Nanobody variants against a Flavipsychrobacter stenotrophus sorting domain protein

The binder covered several strands and an adjoining loop on the target, a secretion system C-terminal sorting domain-containing protein from Flavipsychrobacter stenotrophus. All structures and binding outcomes here were computed, and none came from an assay.

Target sequence: MNDVTIIPNPAHNIISVQVTNSNTNGTVELINTIGQLVGKQAISSGTTSMDISALPTGLYIAVVHVNGAMVVKKVQKL

Starting nanobody: QVQLVESGGGSVQAGGSLRLSCAASGYTGRTVGMAWFRQAPGKGDERVAVIFPFVDVINYADSVKGRFTISQDNAKNTVYLQMNSLKPEDTALYYCASRRLRIYEEEPFNWGQGTQVTVSS

Structure prediction before any mutation:
């Protein structure tokens, strides 16, 4: 089972997407609370940083696609 | 491929209530979010309510806050819109849409054909 962690949360400018299965590639997509895609980035195995400094303060939904699976997390932007 | 079928529309007097349903069928996979939209005659689409069930996030348009409630029954793959205190301004074609993200690609919104709601004075 893929274990996905997004830190820090809450976040100011940068979030790190951490995936424990090191042989997995994928994507992370950020969606605002009205369903608009506001960010997308490829992830490699291990840890990938995503710059969110341009996003308004608020709640976002991160959708992480790795190893054929989808993991959904809340992200609070400060 | 996901199919969305709306039901529950109809005619009602101002002040009345209706409950809309959006049933998902076919290959439903994991849907990230569901939304209700409406299109009034001569107007563009308005996003009415959005639900992200995996993270329990809901958003409403200001025009319907306090009157409309979106909810979901995961066991039946169905999203509901409870509409109370209906006004003539709520008259519109109501349709649901889903956002489902595929592995390695974003899938566009899927939407249904809609159900008509008519609110008379």
């Amino acid at each position: 089972m893929n274990d996905v962690t997004i830190i820090p949360n809450p976040a100011h400018n940068i979030i790190s997407v951490q995936v424990t299965n090191s042989n997995t590639n994928g994507t992370v997509e950020l969606i605002n609370t009205i369903g608009q895609l506001v960010g997308k980035q490829a992830i490699s195995s291990g840890t990938t940083s995503m710059d969110i400094s341009a996003l308004p303060t608020g709640l976002y939904i991160a959708v992480v696609h790795v190893n054929g699976a989808m993991v959904v997390k809340k992200v609070q932007k400060l | 491929q996901v199919q969305l079928v709306e039901s529950g529309g109809g005619s009602v007097q101002a002040g009345g209530s209706l409950r809309l349903s959006c049933a998902a069928s076919g290959y439903t996979g994991r849907t990230v979010g569901m939304a209700w939209f409406r299109q009034a005659p001569g107007k563009g689409d308005e996003r009415v309510a959005v639900i992200f069930p995996f993270v329990d996030v809901i958003n409403y348009a200001d025009s319907v806050k306090g009157r409309f409630t979106i909810s979901q029954d995961n066991a039946k793959n169905t999203v509901y819109l409870q509409m109370n205190s209906l006004k003539p301004e709520d008259t519109a074609l109501y349709y649901c849409a889903s956002r489902r993200l595929r592995i390695y690609e974003e899938e566009p919104f899927n939407w249904g054909q809609g159900t008509q709601v008519t609110v008379s004075s």

Numbering is sequential along each chain rather than by an antibody scheme. The covered strands carried the target's hydrophobic Ile31, Ile61, Val63, Met70 and Val72 alongside its charged Glu29 and Lys74, and the loop held its Thr33, Ile34 and Gly35. Every mutation was in the binder, and each variant was compared with the parent, the best design up to that point.

1. Evaluated Val55 to Ile, Leu101 to Ser and Phe109 to Tyr. This variant was predicted to bind about as strongly as the parent, which was retained. In CDR2, Ile55 met the same target residues as valine: Ile61, Val72, Lys73 and Lys74. In CDR3, Ser101 traded leucine's packing on target Glu29 and Val63 for a hydrogen bond to target His65, while residue 109 stayed peripheral. Binder Arg99 gained a salt bridge to target Glu29, but gains and losses may have cancelled.

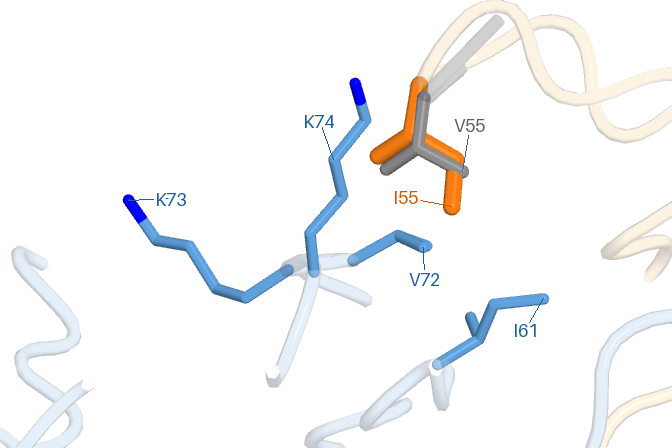
Val55 to Ile beside target Ile61, Val72, Lys73 and Lys74, with the old side chain gray, the new one orange and target residues blue. These views use one predicted model apiece and draw its polar contacts as dashes; the description keeps to bonds found in a majority of the models.

2. The Arg102 to Ser variant was compared with the parent. Its predicted binding was better, and it became the parent. Arginine had only grazed target His65, whereas the backbone of Ser102 hydrogen-bonded to target Glu29 and Lys40. Binder Ile103 also bonded to that lysine, and binder Arg99 gained a salt bridge to target Glu29 and packing on target Ile31. Removing the long, positive side chain probably let CDR3 settle against the strands.

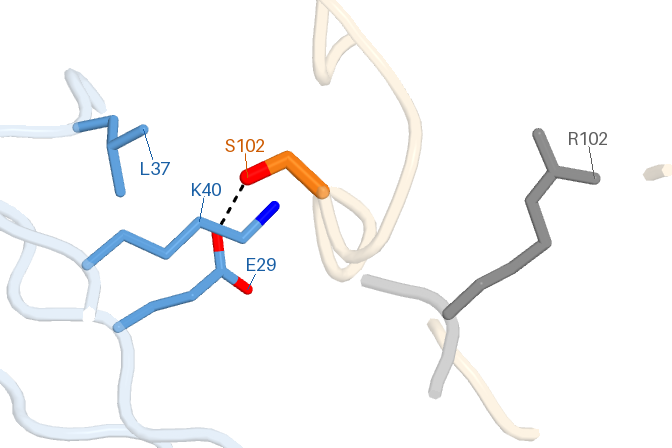
Arg102 to Ser near target Glu29, Leu37 and Lys40, with the old binder laid onto the new pose.

3. With Val32 to Leu and Arg100 to Lys in place, predicted binding fell, and both were dropped. In CDR1, Leu32 kept target Val63 but exchanged target Met70 for Val72. Lys100 lacked even arginine's faint contact with target Glu29. Binder Arg99 lost its salt bridge, and both it and binder Phe52 left target Ile31. Either mutation could have unsettled this packing.

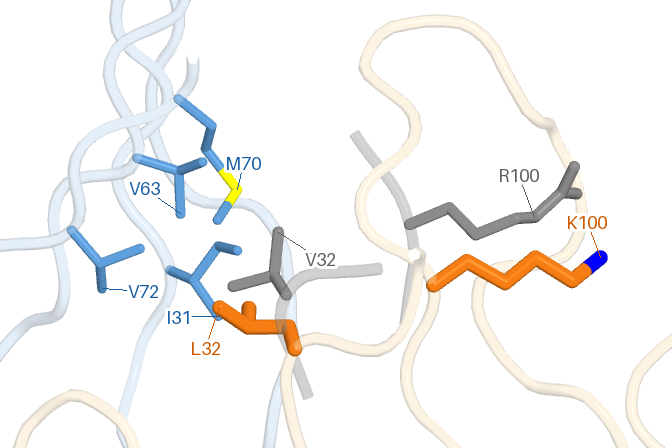
Val32 to Leu and Arg100 to Lys with target Ile31, Val63, Met70 and Val72.

4. Together, Phe54 to Lys, Leu101 to Tyr and Ile103 to Pro strengthened the modelled interaction, and all were carried forward. Lys54 lay against target Met70 and Val72 as phenylalanine had, presumably through its hydrocarbon stem. Tyr101 kept leucine's contacts with target Glu29, Val63 and His65, gave up target Met70 and added a hydrogen bond to target Thr27. Pro103 preserved the backbone bond to target Lys40. Tyrosine can both pack and hydrogen-bond, which may suit this mixed surface, but no mutation was isolated.

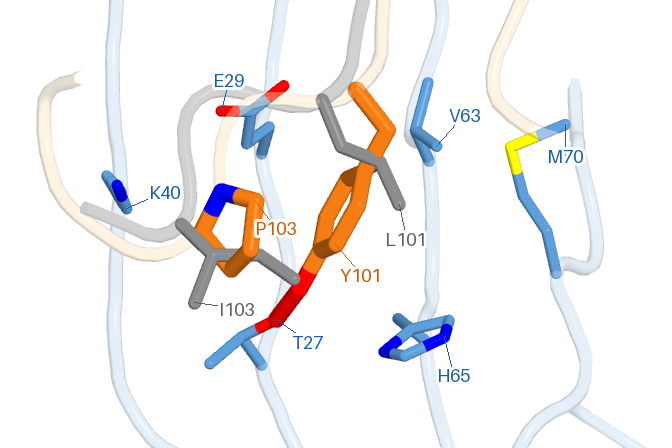
Leu101 to Tyr and Ile103 to Pro among target Thr27, Glu29, Lys40, Val63, His65 and Met70.

5. Next came Phe52 to His, Pro103 to Tyr and Phe109 to Tyr. They hurt predicted binding and were not kept. In CDR2, His52 gained a hydrogen bond to the backbone of target Thr33 but lost phenylalanine's contacts with target Ile31 and Gly35. Tyr103 rested on target Thr27 without the backbone bond to target Lys40, and Tyr109 remained marginal. A more polar ring at 52 may have fitted the hydrophobic patch poorly, though the other mutations confounded this reading.

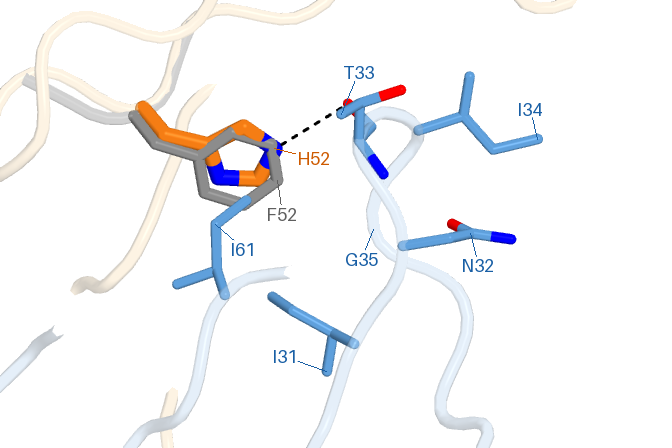
Phe52 to His beside target Ile31, Thr33, Gly35 and Ile61.

6. Once Gly33 to Leu was introduced, the binder was expected to hold the target more tightly, and this variant became the parent. Glycine had made no stable contact, and Leu33 only brushed target Gly35. Binder Tyr101 gave up target Thr27 to pack on target Ile31 and bond to the backbone of target Gly35. Binder Arg30 bonded to the backbone of target Gly68, while binder Arg99 lost its salt bridge. The benefit was probably indirect, through reshaping of the loops.

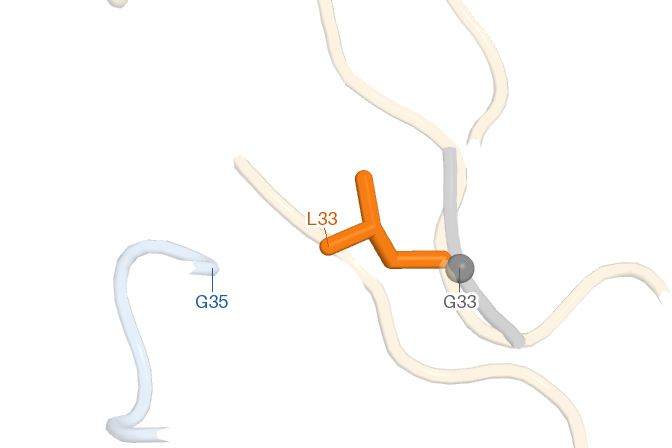
Gly33 to Leu near target Gly35.

7. Evaluated Ser102 to Phe. This variant was predicted to bind more weakly than the parent and was set aside. Serine had lightly touched target Glu29, Lys40 and His65, and phenylalanine found no firmer contact, while binder Pro103 came off target Thr27. A bulky ring apparently had little to gain at this polar edge.

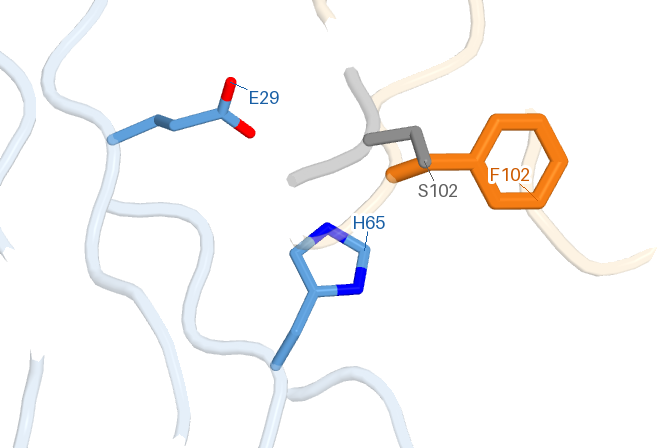
Ser102 to Phe near target Glu29 and His65.

8. The Val50 to Ala variant was compared with the parent. Its predicted binding was worse, so valine stayed. This CDR2 residue had skimmed target Thr33 and Ile34, and alanine reached only Thr33. So small a change in contacts did not clearly explain the result.

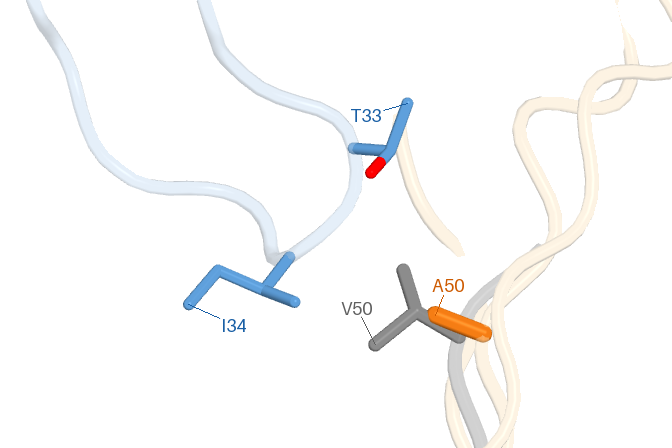
Val50 to Ala beside target Thr33 and Ile34.

9. With Gly29 to Tyr and Thr31 to Ile in place, predicted binding rose, and both were carried forward. Both CDR1 positions had been in faint contact with target Met70. The new isoleucine stayed that way, while Tyr29 hydrogen-bonded to the methionine's backbone. That bond was the visible gain, but the mutations were not tested apart.

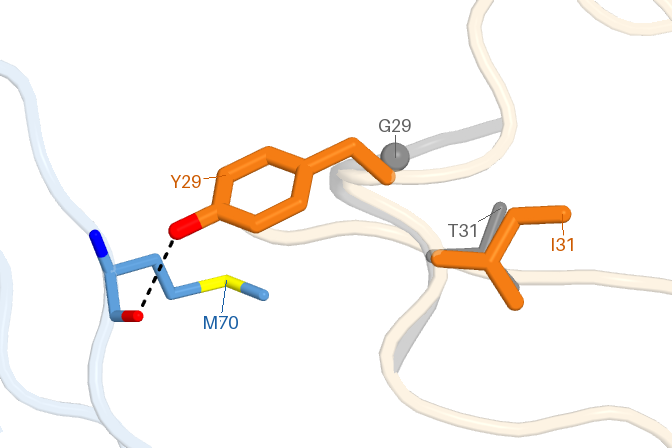
Gly29 to Tyr and Thr31 to Ile near target Met70.

10. The Glu107 to Arg mutation weakened the modelled interaction and was dropped. Neither side chain contacted the target consistently. Despite some added packing elsewhere, binder Tyr29 and Tyr101 lost their bonds to the target backbone, and binder Pro103 left target Thr27. The charge reversal may have altered how CDR3 sat.

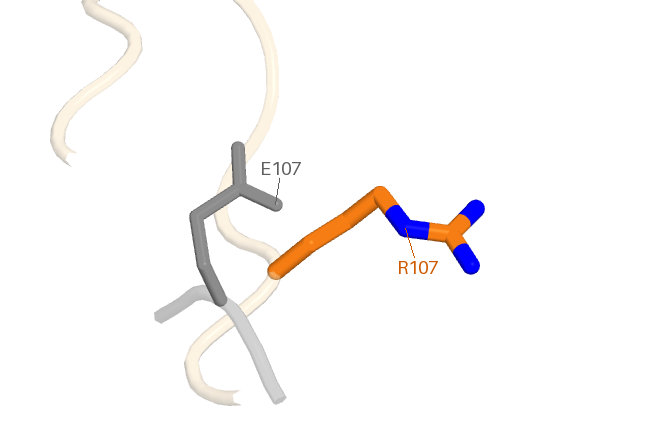
Glu107 to Arg, with no target residue close enough to be drawn.

11. Next came Phe52 to Met and Pro103 to Ile. They hurt predicted binding severely, and the parent was retained. Met52 met the same target residues as phenylalanine, Ile31, Thr33 and Ile61, though a flexible chain may have filled the space less well than a flat ring. Ile103 kept target His65 but lost target Thr27 and the backbone bond to target Lys40. Binder Tyr29 and Asn59 also lost hydrogen bonds. Either mutation could have been responsible.

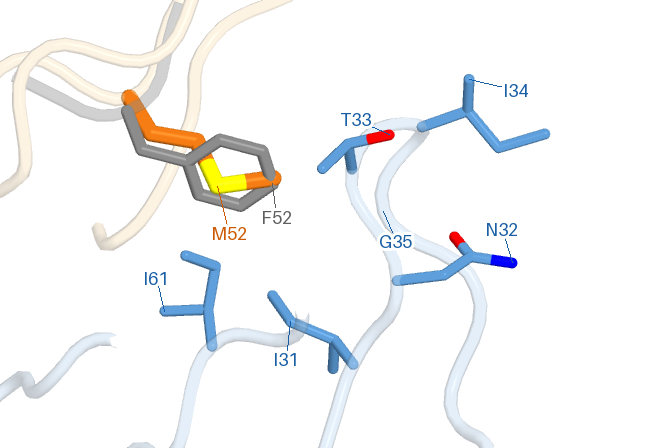
Phe52 to Met beside target Ile31, Thr33 and Ile61.

12. Once Val55 to Gln was introduced, the binder was expected to hold the target more loosely, so valine stayed. Gln55 kept target Val72 and Lys74 and exchanged target Lys73 for Ile61, while binder Lys54 came away from target Met70 and Val72. Since isoleucine had been tolerated in variant 1, the position seemed to prefer a branched hydrophobic side chain.

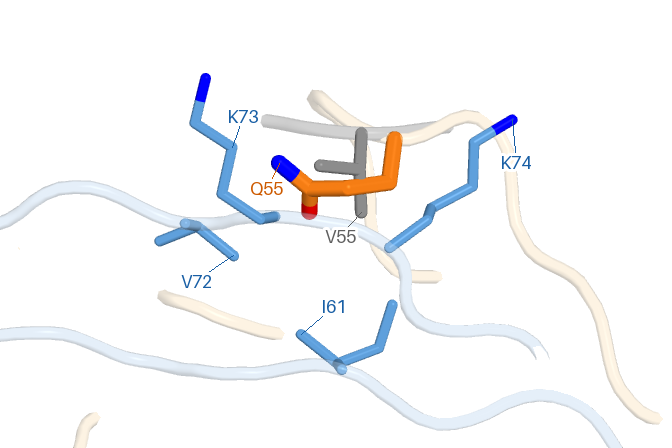
Val55 to Gln among target Ile61, Val72, Lys73 and Lys74.

13. Evaluated Tyr29 to Phe and Ser102 to Glu. This variant was predicted to bind about as strongly as the parent and did not replace it. Phe29, lacking the hydroxyl, lost the bond to the backbone of target Met70. Glu102 made the same light contacts as serine, with target Glu29, Lys40 and His65. Unless the mutations offset each other, that bond was dispensable and position 102 could accept a longer polar side chain.

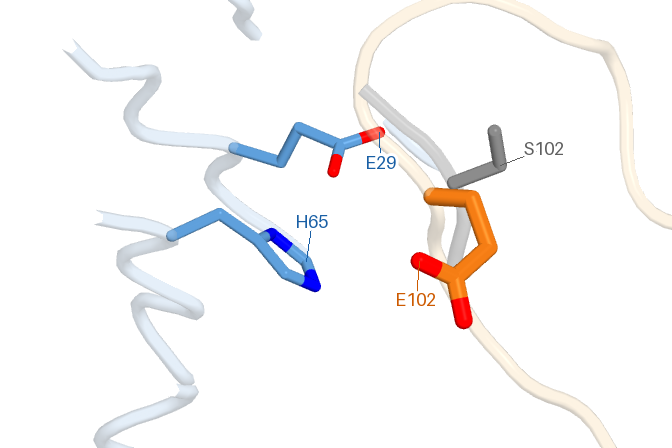
Ser102 to Glu near target Glu29 and His65.

14. The variant with Ser102 to Thr and Glu106 to Thr was compared with the parent. Its predicted binding was worse, and it was set aside. Thr102 made a backbone bond to target His65. Thr106, where glutamate had made no lasting contact, bonded to target Glu29 and packed on target Ile31, and binder Glu105 formed a salt bridge with target Lys40. However, binder Pro103 lost target Thr27 and Lys40, and binder Tyr29 lost its bond. The rearranged CDR3 apparently gave up more than it gained.

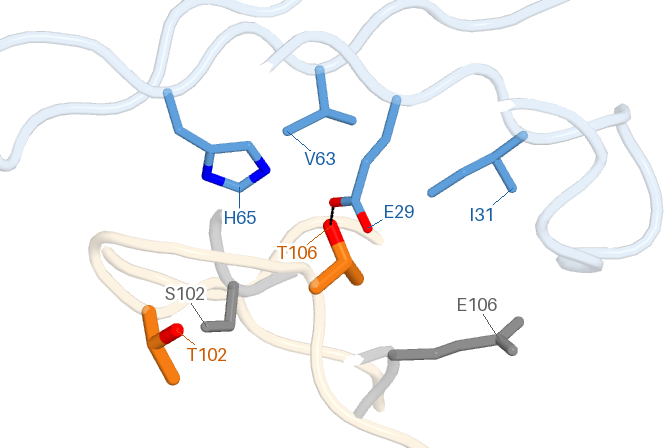
Glu106 to Thr and Ser102 to Thr with target Glu29, Ile31, Val63 and His65, the old binder laid onto the new pose.

15. With Asn59 to Gln and Tyr101 to Arg in place, predicted binding fell sharply, and neither was kept. Gln59 reproduced asparagine's packing and hydrogen bond at target Thr33. Arg101 still packed on target Ile31 and gained a salt bridge to target Glu29, plus contacts with target Val63 and His65. However, binder residues 99 and 101 both lost their bonds to the backbone of target Gly35, and binder Pro103 lost target Thr27 and Lys40. These losses pointed toward Arg101, without isolating it.

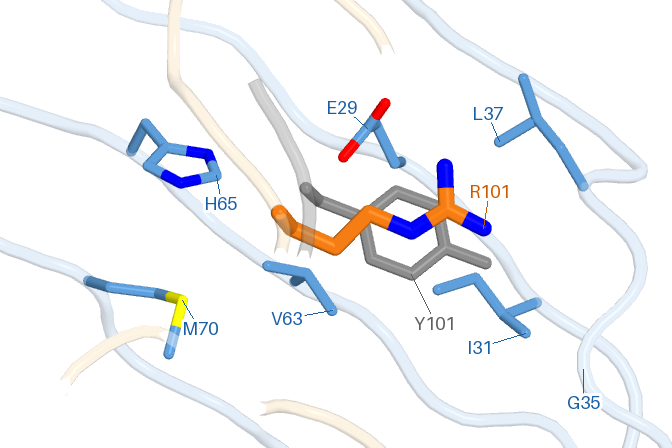
Tyr101 to Arg among target Glu29, Ile31, Gly35, Val63 and His65.

16. The Val57 to Glu mutation greatly weakened the modelled interaction and was dropped. In CDR2, valine had packed on target Leu59, Ile61 and Lys74. Glutamate formed a salt bridge with the lysine but still lay against the two hydrophobic residues, and binder Asn59 lost its bond to target Thr33. Stripping water from the carboxylate probably cost more than the salt bridge repaid.

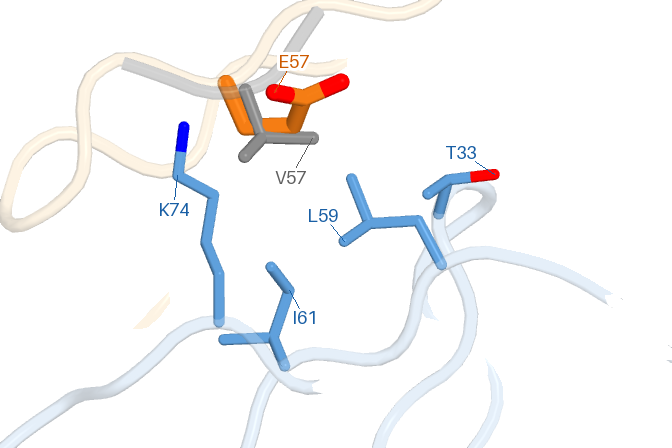
Val57 to Glu beside target Thr33, Leu59, Ile61 and Lys74.

17. Next came Pro103 to Tyr and Phe109 to Tyr. They helped predicted binding and were carried forward. Tyr103 gave up proline's contact with target His65 but spread across target Thr27, Lys40, Gln41 and Ala42, with backbone bonds to target Glu29 and Lys40. Tyr109 only grazed target Ile34, making residue 103 the likelier contributor. The same pair had been part of variant 5, so His52 or the earlier parent probably accounted for that loss.

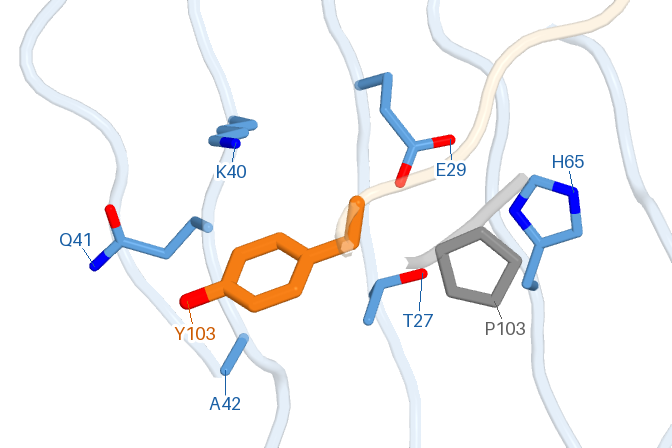
Pro103 to Tyr among target Thr27, Glu29, Lys40, Gln41, Ala42 and His65.

18. Once Phe52 to Asn was introduced, the binder was expected to hold the target far more loosely, and phenylalanine stayed. The ring had packed on target Ile31, Thr33 and Ile61, whereas the asparagine variant could not be placed reliably on the target. This single mutation suggested that a small polar side chain could not replace the hydrophobic anchor.

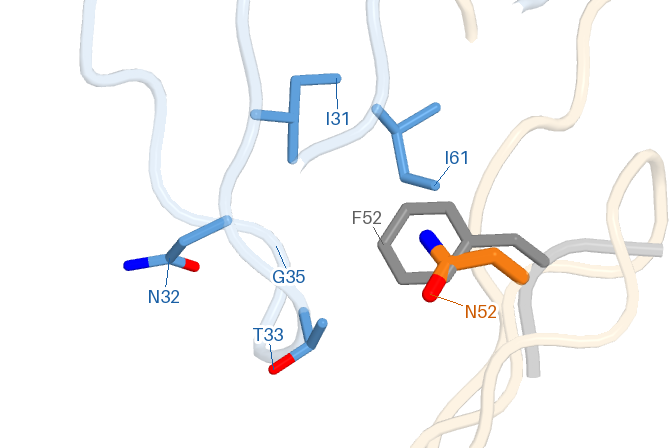
Phe52 to Asn with target Ile31, Thr33, Gly35 and Ile61.

Variant 17 was the best overall, with a confidently modelled interface and predicted binding far better than at the start. It differed from the starting nanobody by Tyr29, Ile31, Leu33, Lys54, Tyr101, Ser102, Tyr103 and Tyr109.

Final nanobody: QVQLVESGGGSVQAGGSLRLSCAASGYTYRIVLMAWFRQAPGKGDERVAVIFPKVDVINYADSVKGRFTISQDNAKNTVYLQMNSLKPEDTALYYCASRRYSYYEEEPYNWGQGTQVTVSS

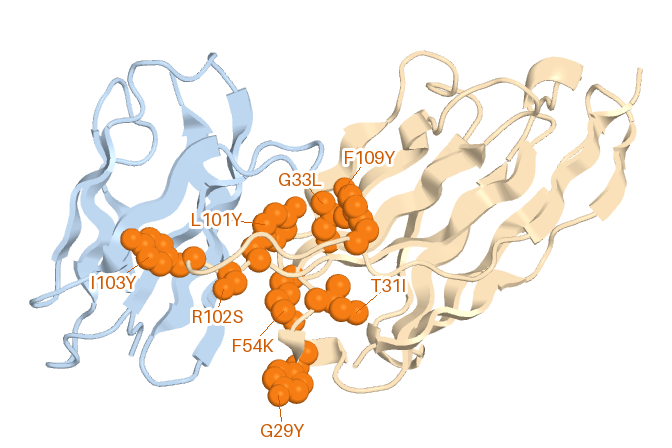
The whole final complex, with the target pale blue, the binder pale orange and side chains that differ from the start as orange spheres.

The predictions favored hydrophobic cover of the target's strands: binder Phe52 on target Ile31, Thr33 and Ile61, binder Val55 on target Val72 to Lys74, and binder Val57 on target Leu59, Ile61 and Lys74. Binder Val32 and Lys54 covered target Met70 and its neighbors. At the target's Thr33 to Gly35 loop, binder Arg47, Asn59, Arg99 and Tyr101 supplied hydrogen bonds. The best design also spread binder Tyr103 over target Thr27 and Lys40 to Ala42, with a small polar residue at binder position 102 and leucine at 33 as likely indirect support.

The predictions disfavored replacing binder Phe52, putting polar or charged side chains at binder positions 55 and 57, shrinking Val50, placing arginine or phenylalanine at 102, and reversing the charge at 107. New salt bridges did not make up for disturbed packing or lost backbone hydrogen bonds.